Mutating a nanobody against ATP synthase subunit delta

The target is ATP synthase subunit delta from Mycoplasmopsis agassizii: MLAQDINEYAKALAYALYELAKEFNEEEKNLQELVFLKKYLKTNTEIRDFLFNNDNSLENKKAIFEEIAKFKAFSSYFTNWLFIIIDKGQSKRLSFFLKLALSVFYEKSNYEEVQIYTANALNEATLLKLEKQISTSLNSKIILTNKVKKELIAGYELIIRGKKIANNLNSSLDQFAQSILKEQNNVK

The starting nanobody, numbered sequentially rather than by an antibody scheme: QVQLVESGGGLVQAGDSLRLSCAASGRNLILYTLGWFRQAPGKERERVASIRNIGGITDYADSVKGRFTISRDNAKRTLYLQMNTLKPEDTAVYYCAASRKGRVAYWGQGTQVTVSS

Predicted complex (target, then binder):
């Protein structure tokens, strides 16, 4: 079962990272670093192509993360965690390792997953505004994910804990969400 | 093995604008900080502007802040220096450079910029 154990290895490494962050009281800081890096790699195809190229040495691949760490002032244990993944020859699967680490951090930090369905994709600024407002209204830490549902003519749908619960939110959240969604559509 | 080829230099009048280009090629170019240096007659070569390939952070000499803009076009693998509000003291040979670990590893051949009053 050694080959299927990449998933087990990535999970173990994710839990190890969380325990280090907890030891340093930096769970929120490291979560923000994970979120940043996952998005940064997604939008930077040059870096992804460099990491996927087997002709590039492990030392040069680590140099990529040294530069990113300097740029974003990453914690040293997080930088070392990235080096472990590179040293194991797993640079091509880095997005997978980051995904599992994020999942562990969200679980351990009691984040609630919230999905918002809209007729058109939301930009990042709008998502951040909505996430903050929903978090305040639910008095909970949340992670907000946007999915497109073109059947919606106007408005939105919220899914919390796998259930459509937005109807039970207070009227100020609904008015705020409608206002923000109208602003995004009118900016076109 | 990085190759750097500058172009766009010339003679202009004070107050004019000029854009320098540097075609950059080579292996592992992403690991280098790209930049522009200049050398006026009788003076030491000085850094003008730099841009990191990772993060895109720019840095400028105080003498050019607000007037010069460094940028790059990843698709064309080209580094640019937009020079606005040129002054006679900007007269120099301008060099494209690729730096790693705090030192310049590769230089271009240079392009002359002359600003008359």
């Amino acid at each position: 079962m050694l080959a299927q154990d990449i998933n087990e290895y990535a999970k173990a490494l994710a839990y190890a990272l969380y325990e280090l962050a907890k030891e340093f009281n930096e769970e929120e800081k490291n979560l923000q670093e994970l979120v940043f890096l996952k998005k940064y790699l997604k939008t930077n195809t040059e870096i992804r192509d460099f990491l996927f190229n087997n002709d590039n040495s492990l030392e040069n691949k680590k140099a990529i993360f040294e530069e990113i760490a300097k740029f974003k002032a990453f914690s040293s244990y997080f930088t070392n965690w990235l080096f472990i993944i590179i040293d194991k020859g797993q640079s091509k699967r880095l997005s997978f390792f980051l995904k599992l680490a994020l999942s562990v951090f969200y679980e351990k930090s009691n984040y609630e997953e919230v999905q918002i369905y809209t007729a058109n994709a939301l930009n990042e600024a709008t998502l951040l505004k909505l996430e903050k407002q929903i978090s305040t209204s639910l008095n909970s830490k949340i992670i907000l994910t946007n999915k497109v549902k073109k059947e919606l003519i106007a408005g939105y749908e919220l899914i919390i804990r796998g259930k459509k619960i937005a109807n039970n939110l207070n009227s100020s959240l609904d008015q705020f969400a409608q206002s923000i969604l109208k602003e995004q559509n009118n900016v076109k | 093995q990085v190759q750097l080829v500058e172009s766009g230099g010339g003679l202009v009048q004070a107050g004019d604008s000029l854009r320098l280009s540097c075609a950059a090629s080579g292996r592992n170019l992403i690991l280098y900080t790209l930049g522009w240096f200049r050398q006026a007659p009788g003076k030491e070569r000085e850094r003008v502007a730099s841009i990191r390939n990772i993060g895109g952070i720019t840095d400028y000499a105080d003498s050019v802040k607000g007037r010069f803009t460094i940028s790059r076009d990843n698709a064309k693998r080209t580094l640019y220096l937009q020079m606005n509000t040129l002054k006679p003291e900007d007269t120099a040979v301008y060099y494209c450079a690729a730096s790693r670990k705090g030192r310049v590893a590769y230089w271009g051949q240079g392009t002359q910029v002359t600003v008359s009053s």

All structures and binding effects here are inferred by computation, not observed in experiments.

Problem. Binder N28 in CDR1 rests on target F50, and I54 in CDR2 on target I64, E67 and I68. What follows from N to K at position 28 and I to W at position 54?

Solution. The mutant ranks far worse than the starting design. Its placement is uncertain, but tryptophan may be too bulky for this site.

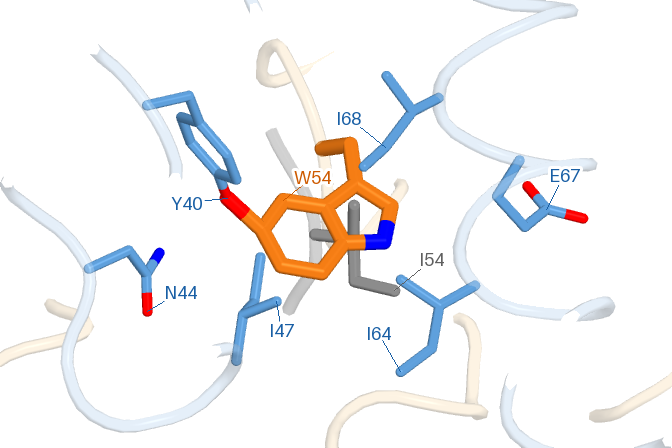
I to W at binder position 54 near target I64, E67 and I68, with the old side chain gray, the new one orange and target residues blue. Throughout, dashed lines are the polar contacts of just the one model drawn; the discussion ignores those that don't recur across predictions.

Problem. Binder R52 forms a salt bridge with target E67, close to the like-charged K70, and binder I57 touches target F71. How do R to H at position 52 and I to L at position 57 fare?

Solution. They rank worse, with no reliable pose. Histidine, shorter and mostly neutral, probably cannot keep the salt bridge.

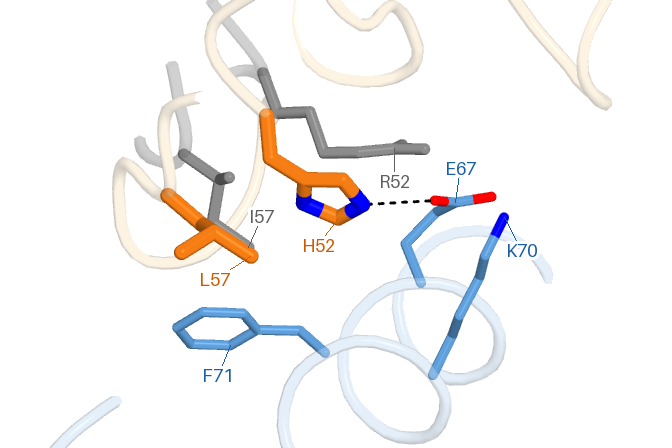
R to H at position 52 and I to L at position 57, with target E67, K70 and F71.

Problem. Binder R27 grazes target D55 and N56. What about R to P at position 27, with I to S at position 54, against the target's I64 and I68?

Solution. The pair is predicted to destabilize the complex greatly. No pose is dependable, though small, polar serine would likely sacrifice hydrophobic contact.

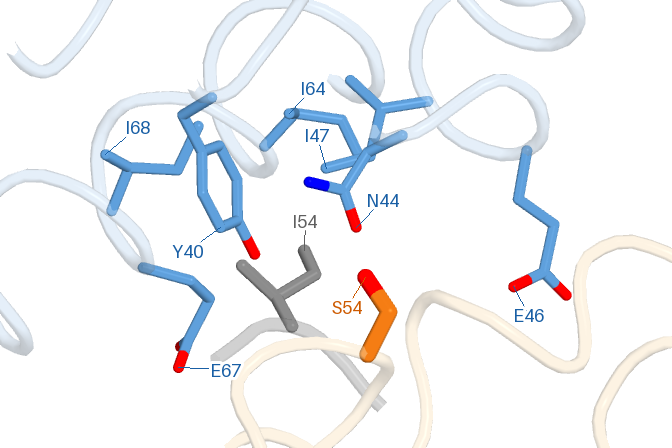
I to S at position 54, laid onto the earlier pose, near target I64, E67 and I68.

Problem. Binder L31 lies against target F50, N60 and I64. What happens with L to R at position 31 and I to L at position 54?

Solution. This mutant ranks far worse and cannot be placed with confidence. Burying a charge beside target F50 could be costly.

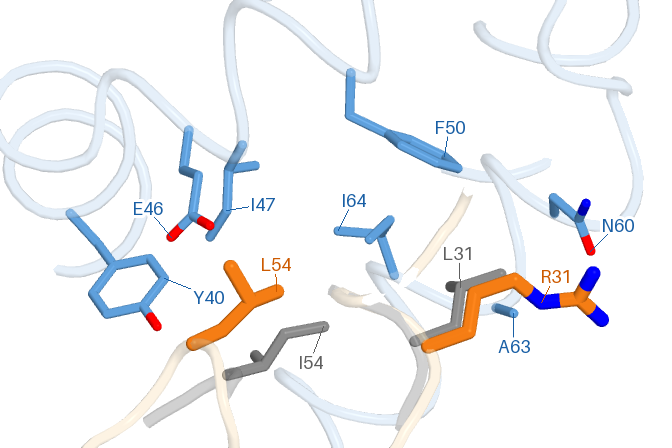
L to R at position 31 and I to L at position 54, laid onto the earlier pose, near target F50, N60 and I64.

Problem. Binder I30 nestles among target E46, I47, F50 and I64, while the backbone of binder G55 hydrogen-bonds to target Y40. What do I to H at position 30 and G to W at position 55 do?

Solution. A large destabilization is predicted, with an unresolved pose. Histidine may be too polar for this mostly greasy patch, or tryptophan too large.

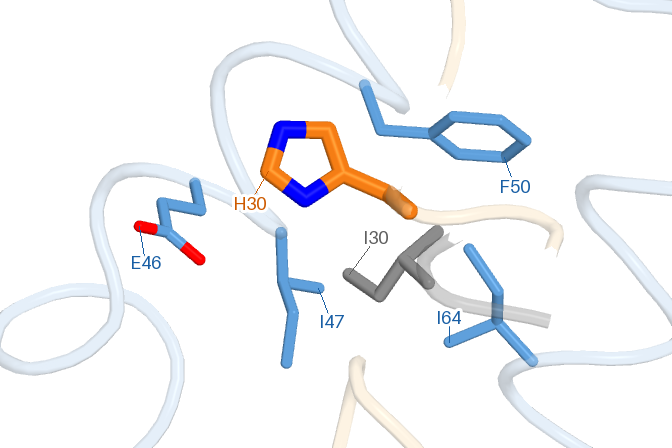
I to H at position 30, with target E46, I47, F50 and I64.

Problem. Binder R100 in CDR3 hydrogen-bonds to target N60. How does G to P at position 55, beside target Y40, combine with R to S at position 100?

Solution. The combination ranks far worse, and its contacts are uncertain. Proline restricts the backbone, and serine may not reach target N60.

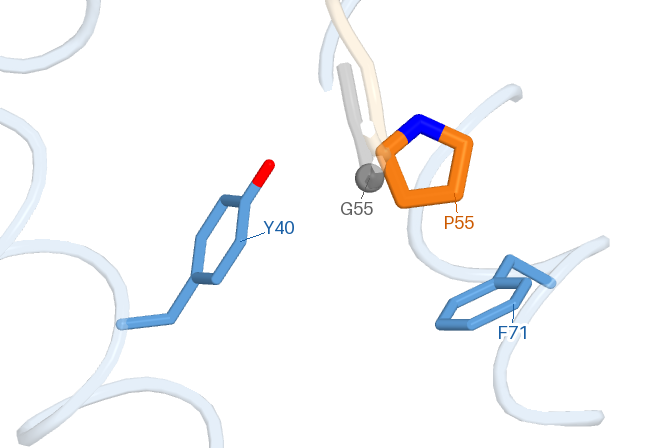
G to P at position 55, with target Y40 and F71.

Problem. What comes of R to L at position 27, near target D55, and I to L at position 54, on target I64 and I68?

Solution. Together they rank far worse, without a trustworthy pose. Leucine keeps isoleucine's size, so branching may matter, though the lost arginine could also be responsible.

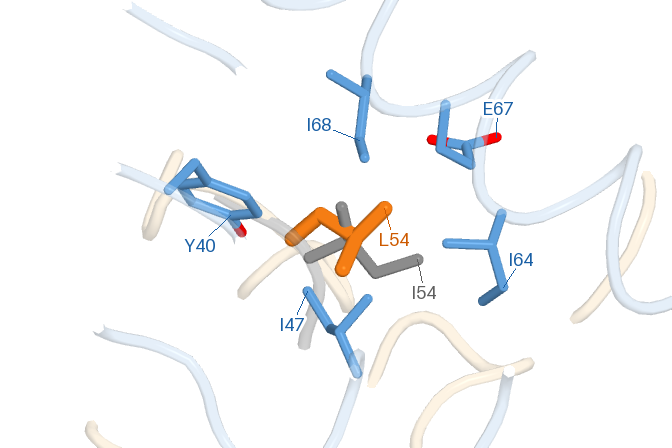
I to L at position 54, near target I64, E67 and I68.

Problem. How does the binder respond to R to Y at position 27, near target N56, and I to N at position 30, against target I47 and F50?

Solution. The complex is predicted to be much less stable, with no settled arrangement. Like histidine, asparagine probably suits the hydrophobic surroundings of position 30 poorly.

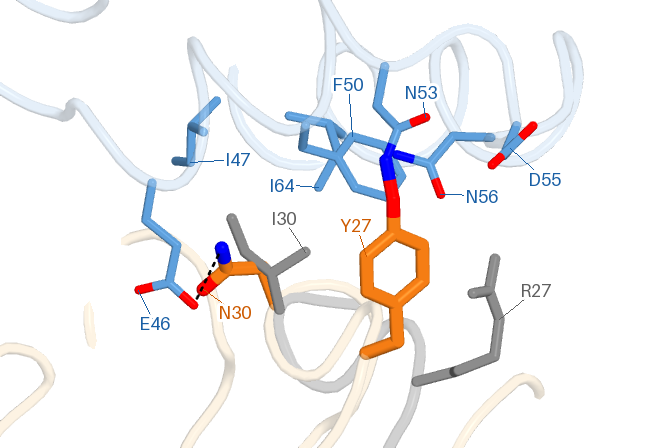
R to Y at position 27 and I to N at position 30, near target I47, F50, D55 and N56.

Problem. Binder K101 has no lasting target contact. What results from K to G at position 101, with I to F at position 54, on target I64 and I68?

Solution. The mutant ranks far worse, its pose in doubt. A rigid ring may fit badly where isoleucine sat, and glycine could loosen CDR3.

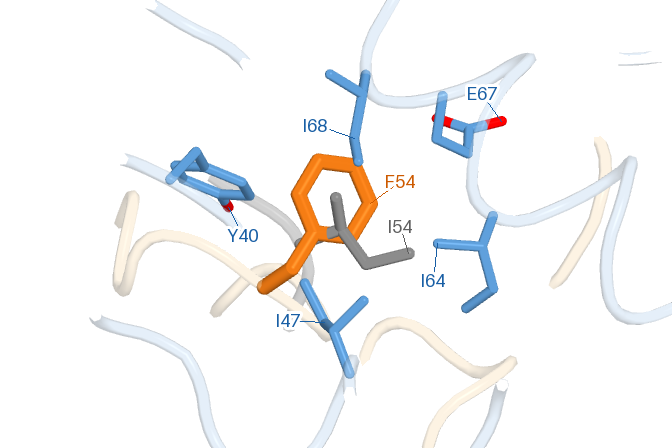
I to F at position 54, near target I64, E67 and I68.

Problem. What about I to Y at position 54 and G to P at position 55, where the binder meets target I68 and Y40?

Solution. This ranks worse, and no clear pose emerges. Nothing in the contacts explains why the drop is milder than for other mutants at these positions.

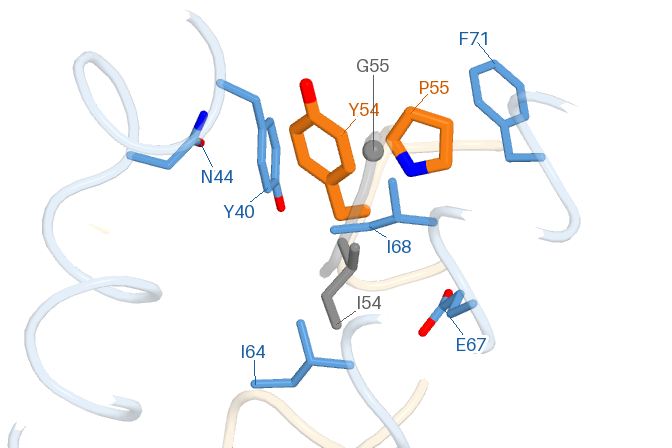
I to Y at position 54 and G to P at position 55, near target Y40, I68 and F71.

Problem. How does I to Y at position 54, on target I68, fare with I to V at position 57, on target F71?

Solution. The pair ranks far worse and has no dependable placement. Tyrosine is the more drastic change, and the likelier cause.

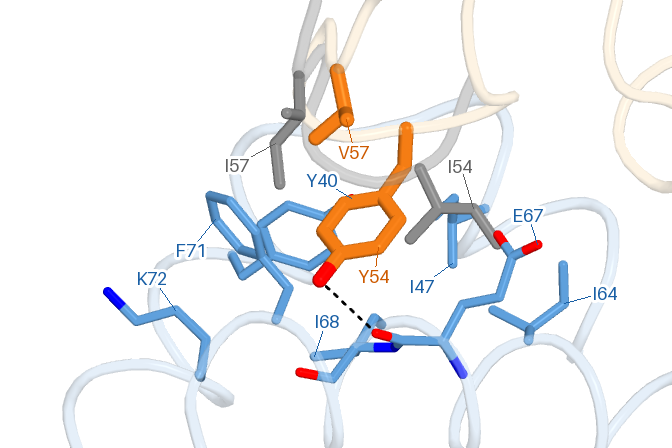
I to Y at position 54 and I to V at position 57, near target I64, I68 and F71.

Problem. At those same contacts, what do I to S at position 54 and I to A at position 57 do?

Solution. They are predicted to destabilize the complex severely. The pose is uncertain, but shrinking both side chains probably leaves too little hydrophobic surface.

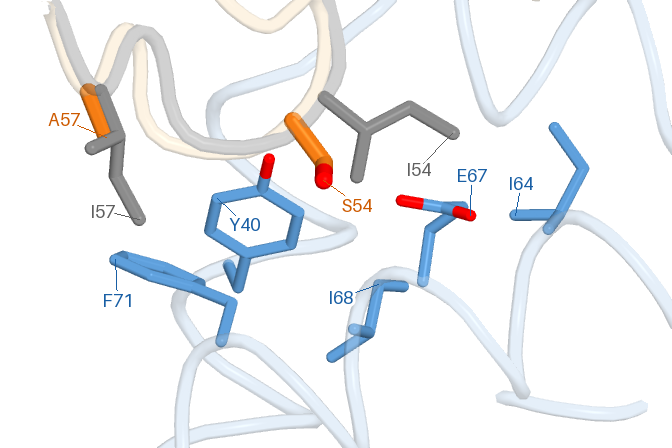
I to S at position 54 and I to A at position 57, laid onto the earlier pose, near target I68 and F71.

Problem. Binder G55 meets target Y40 through its backbone, and binder I57 touches target F71. What follows from G to L at position 55 and I to V at position 57?

Solution. The mutant ranks better and becomes the best design so far, so both mutations carry forward. L55 lies against target Y40, I68 and F71, and V57 still touches F71. Binder I54 now supplies a backbone hydrogen bond to Y40, while binder I30 and L31 lose contact with target I64. Leucine plausibly fills hydrophobic space that glycine left empty, although neither mutation is tested alone.

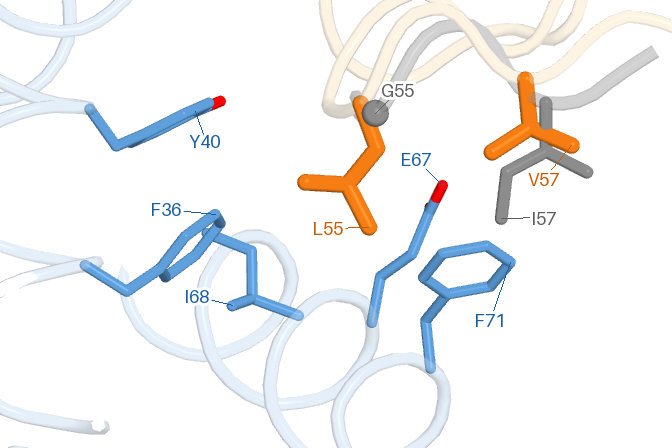
G to L at position 55 and I to V at position 57, near target Y40, I68 and F71.

Problem. Binder L55 contacts target Y40, I68 and F71, and R100 bonds to target N60. What about L to Y at position 55 and R to P at position 100?

Solution. This ranks far worse than the best design so far, with no reliable pose. Tyrosine may overfill the space, and proline removes the hydrogen-bonding side chain.

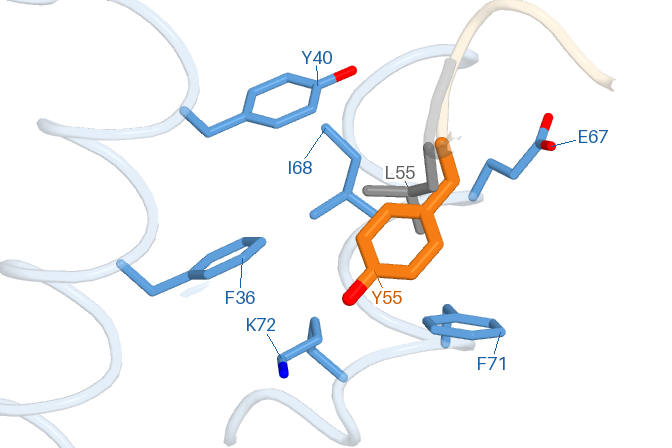
L to Y at position 55, near target Y40, I68 and F71.

Problem. Binder N28 now brushes target F50, N56 and N60, and R52 pairs with target E67. How do N to F at position 28 and R to F at position 52 fare?

Solution. Strong destabilization is predicted, and the placement is unclear. Phenylalanine cannot form the salt bridge, a likely cost.

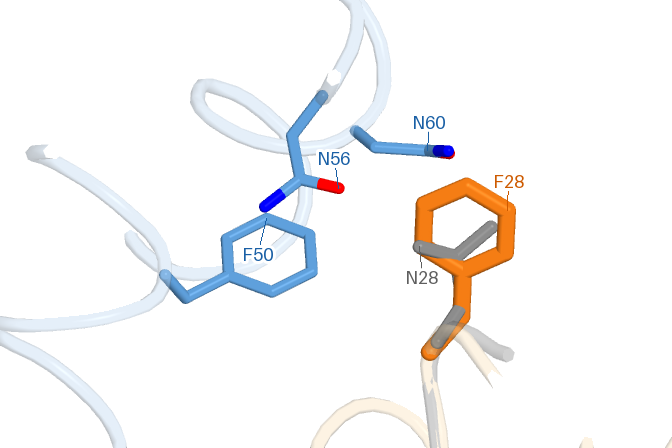
N to F at position 28, with target F50, N56 and N60.

Problem. Neither binder N53 nor A105 steadily touches the target. What happens with N to L at position 53 and A to L at position 105?

Solution. The pair is predicted to stabilize the complex, and both mutations join the best design so far. Neither leucine makes a lasting target contact, so contacts do not explain the gain. An effect on loop shape is possible.

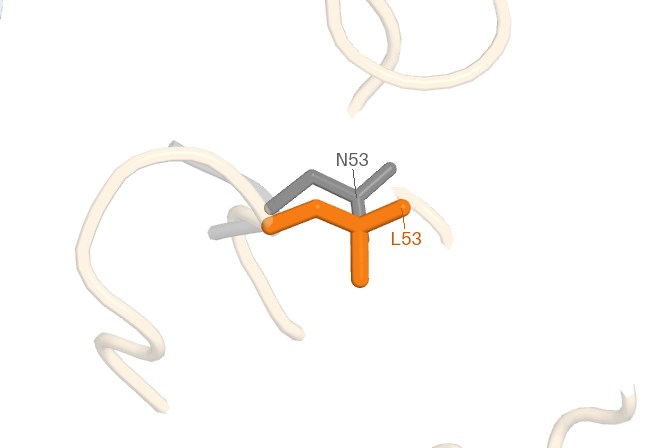
N to L at position 53, with no target residue close enough to draw.

Problem. Binder R52 bridges to target E67, and I54 contacts target Y40, I64, E67 and I68. What do R to H at position 52 and I to W at position 54 do?

Solution. They rank far worse, without a credible pose. A lost salt bridge and crowding could both contribute.

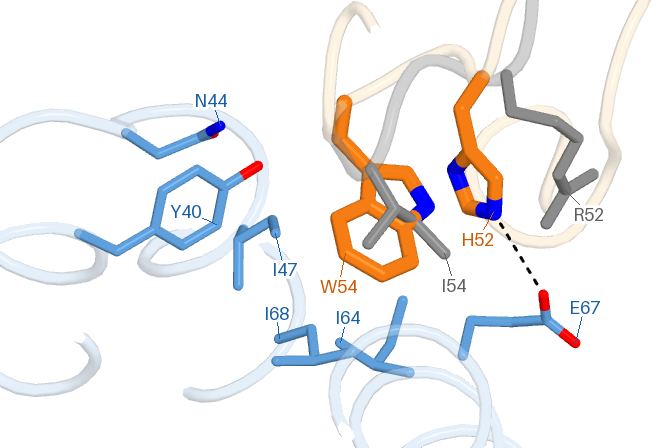
R to H at position 52 and I to W at position 54, near target Y40, I64, E67 and I68.

Problem. Binder L31 touches target F50 and N60, and R100 only skims N60. What results from L to Y at position 31 and R to L at position 100?

Solution. The mutant ranks far worse. Y31 keeps both contacts, reaches target I64 and hydrogen-bonds to N60, while L100 has no lasting contact. Binder N28 gains a hydrogen bond to target N56 and R52 leans on E67, but I54 loses E67 and L55 loses Y40. The added contacts may come at the expense of CDR2's fit.

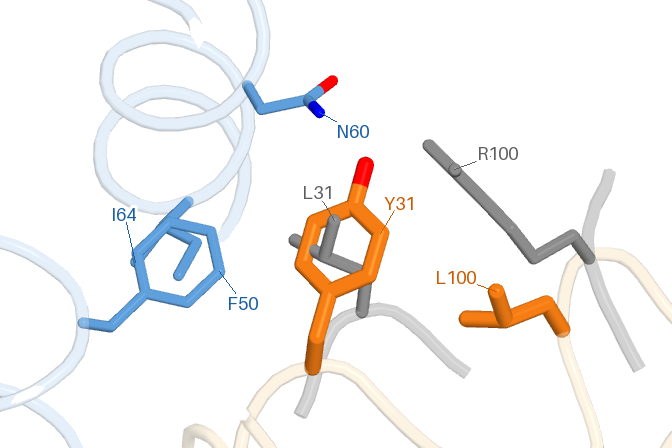
L to Y at position 31 and R to L at position 100, with target F50, N60 and I64.

The best design overall carries L53, L55, V57 and L105, ranks far better than the start and has a confidently predicted interface: QVQLVESGGGLVQAGDSLRLSCAASGRNLILYTLGWFRQAPGKERERVASIRLILGVTDYADSVKGRFTISRDNAKRTLYLQMNTLKPEDTAVYYCAASRKGRVLYWGQGTQVTVSS

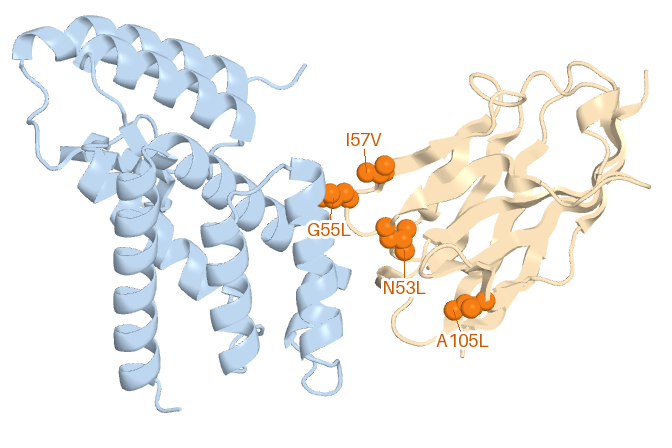
The final complex, with the target pale blue, the binder pale orange and the mutated side chains as orange spheres.

For this target, the predictions favor aliphatic side chains on a largely hydrophobic helical surface. Binder I30 and L31 cover target F50, with I30 also reaching I47. Binder I54 sits on target I64 and I68 and hydrogen-bonds to Y40 through its backbone, L55 covers target Y40, I68 and F71, and V57 touches F71. Binder R52 and framework R72 form salt bridges with target E67 and E46, respectively. Leucines at positions 53 and 105 are favored as a pair, for unclear reasons.

The predictions disfavor replacing binder I54, R52 or R100, polar residues at position 30, arginine or tyrosine at 31, and proline or large rings at 55. Because every mutant pairs two mutations, these preferences remain inferences about any single position.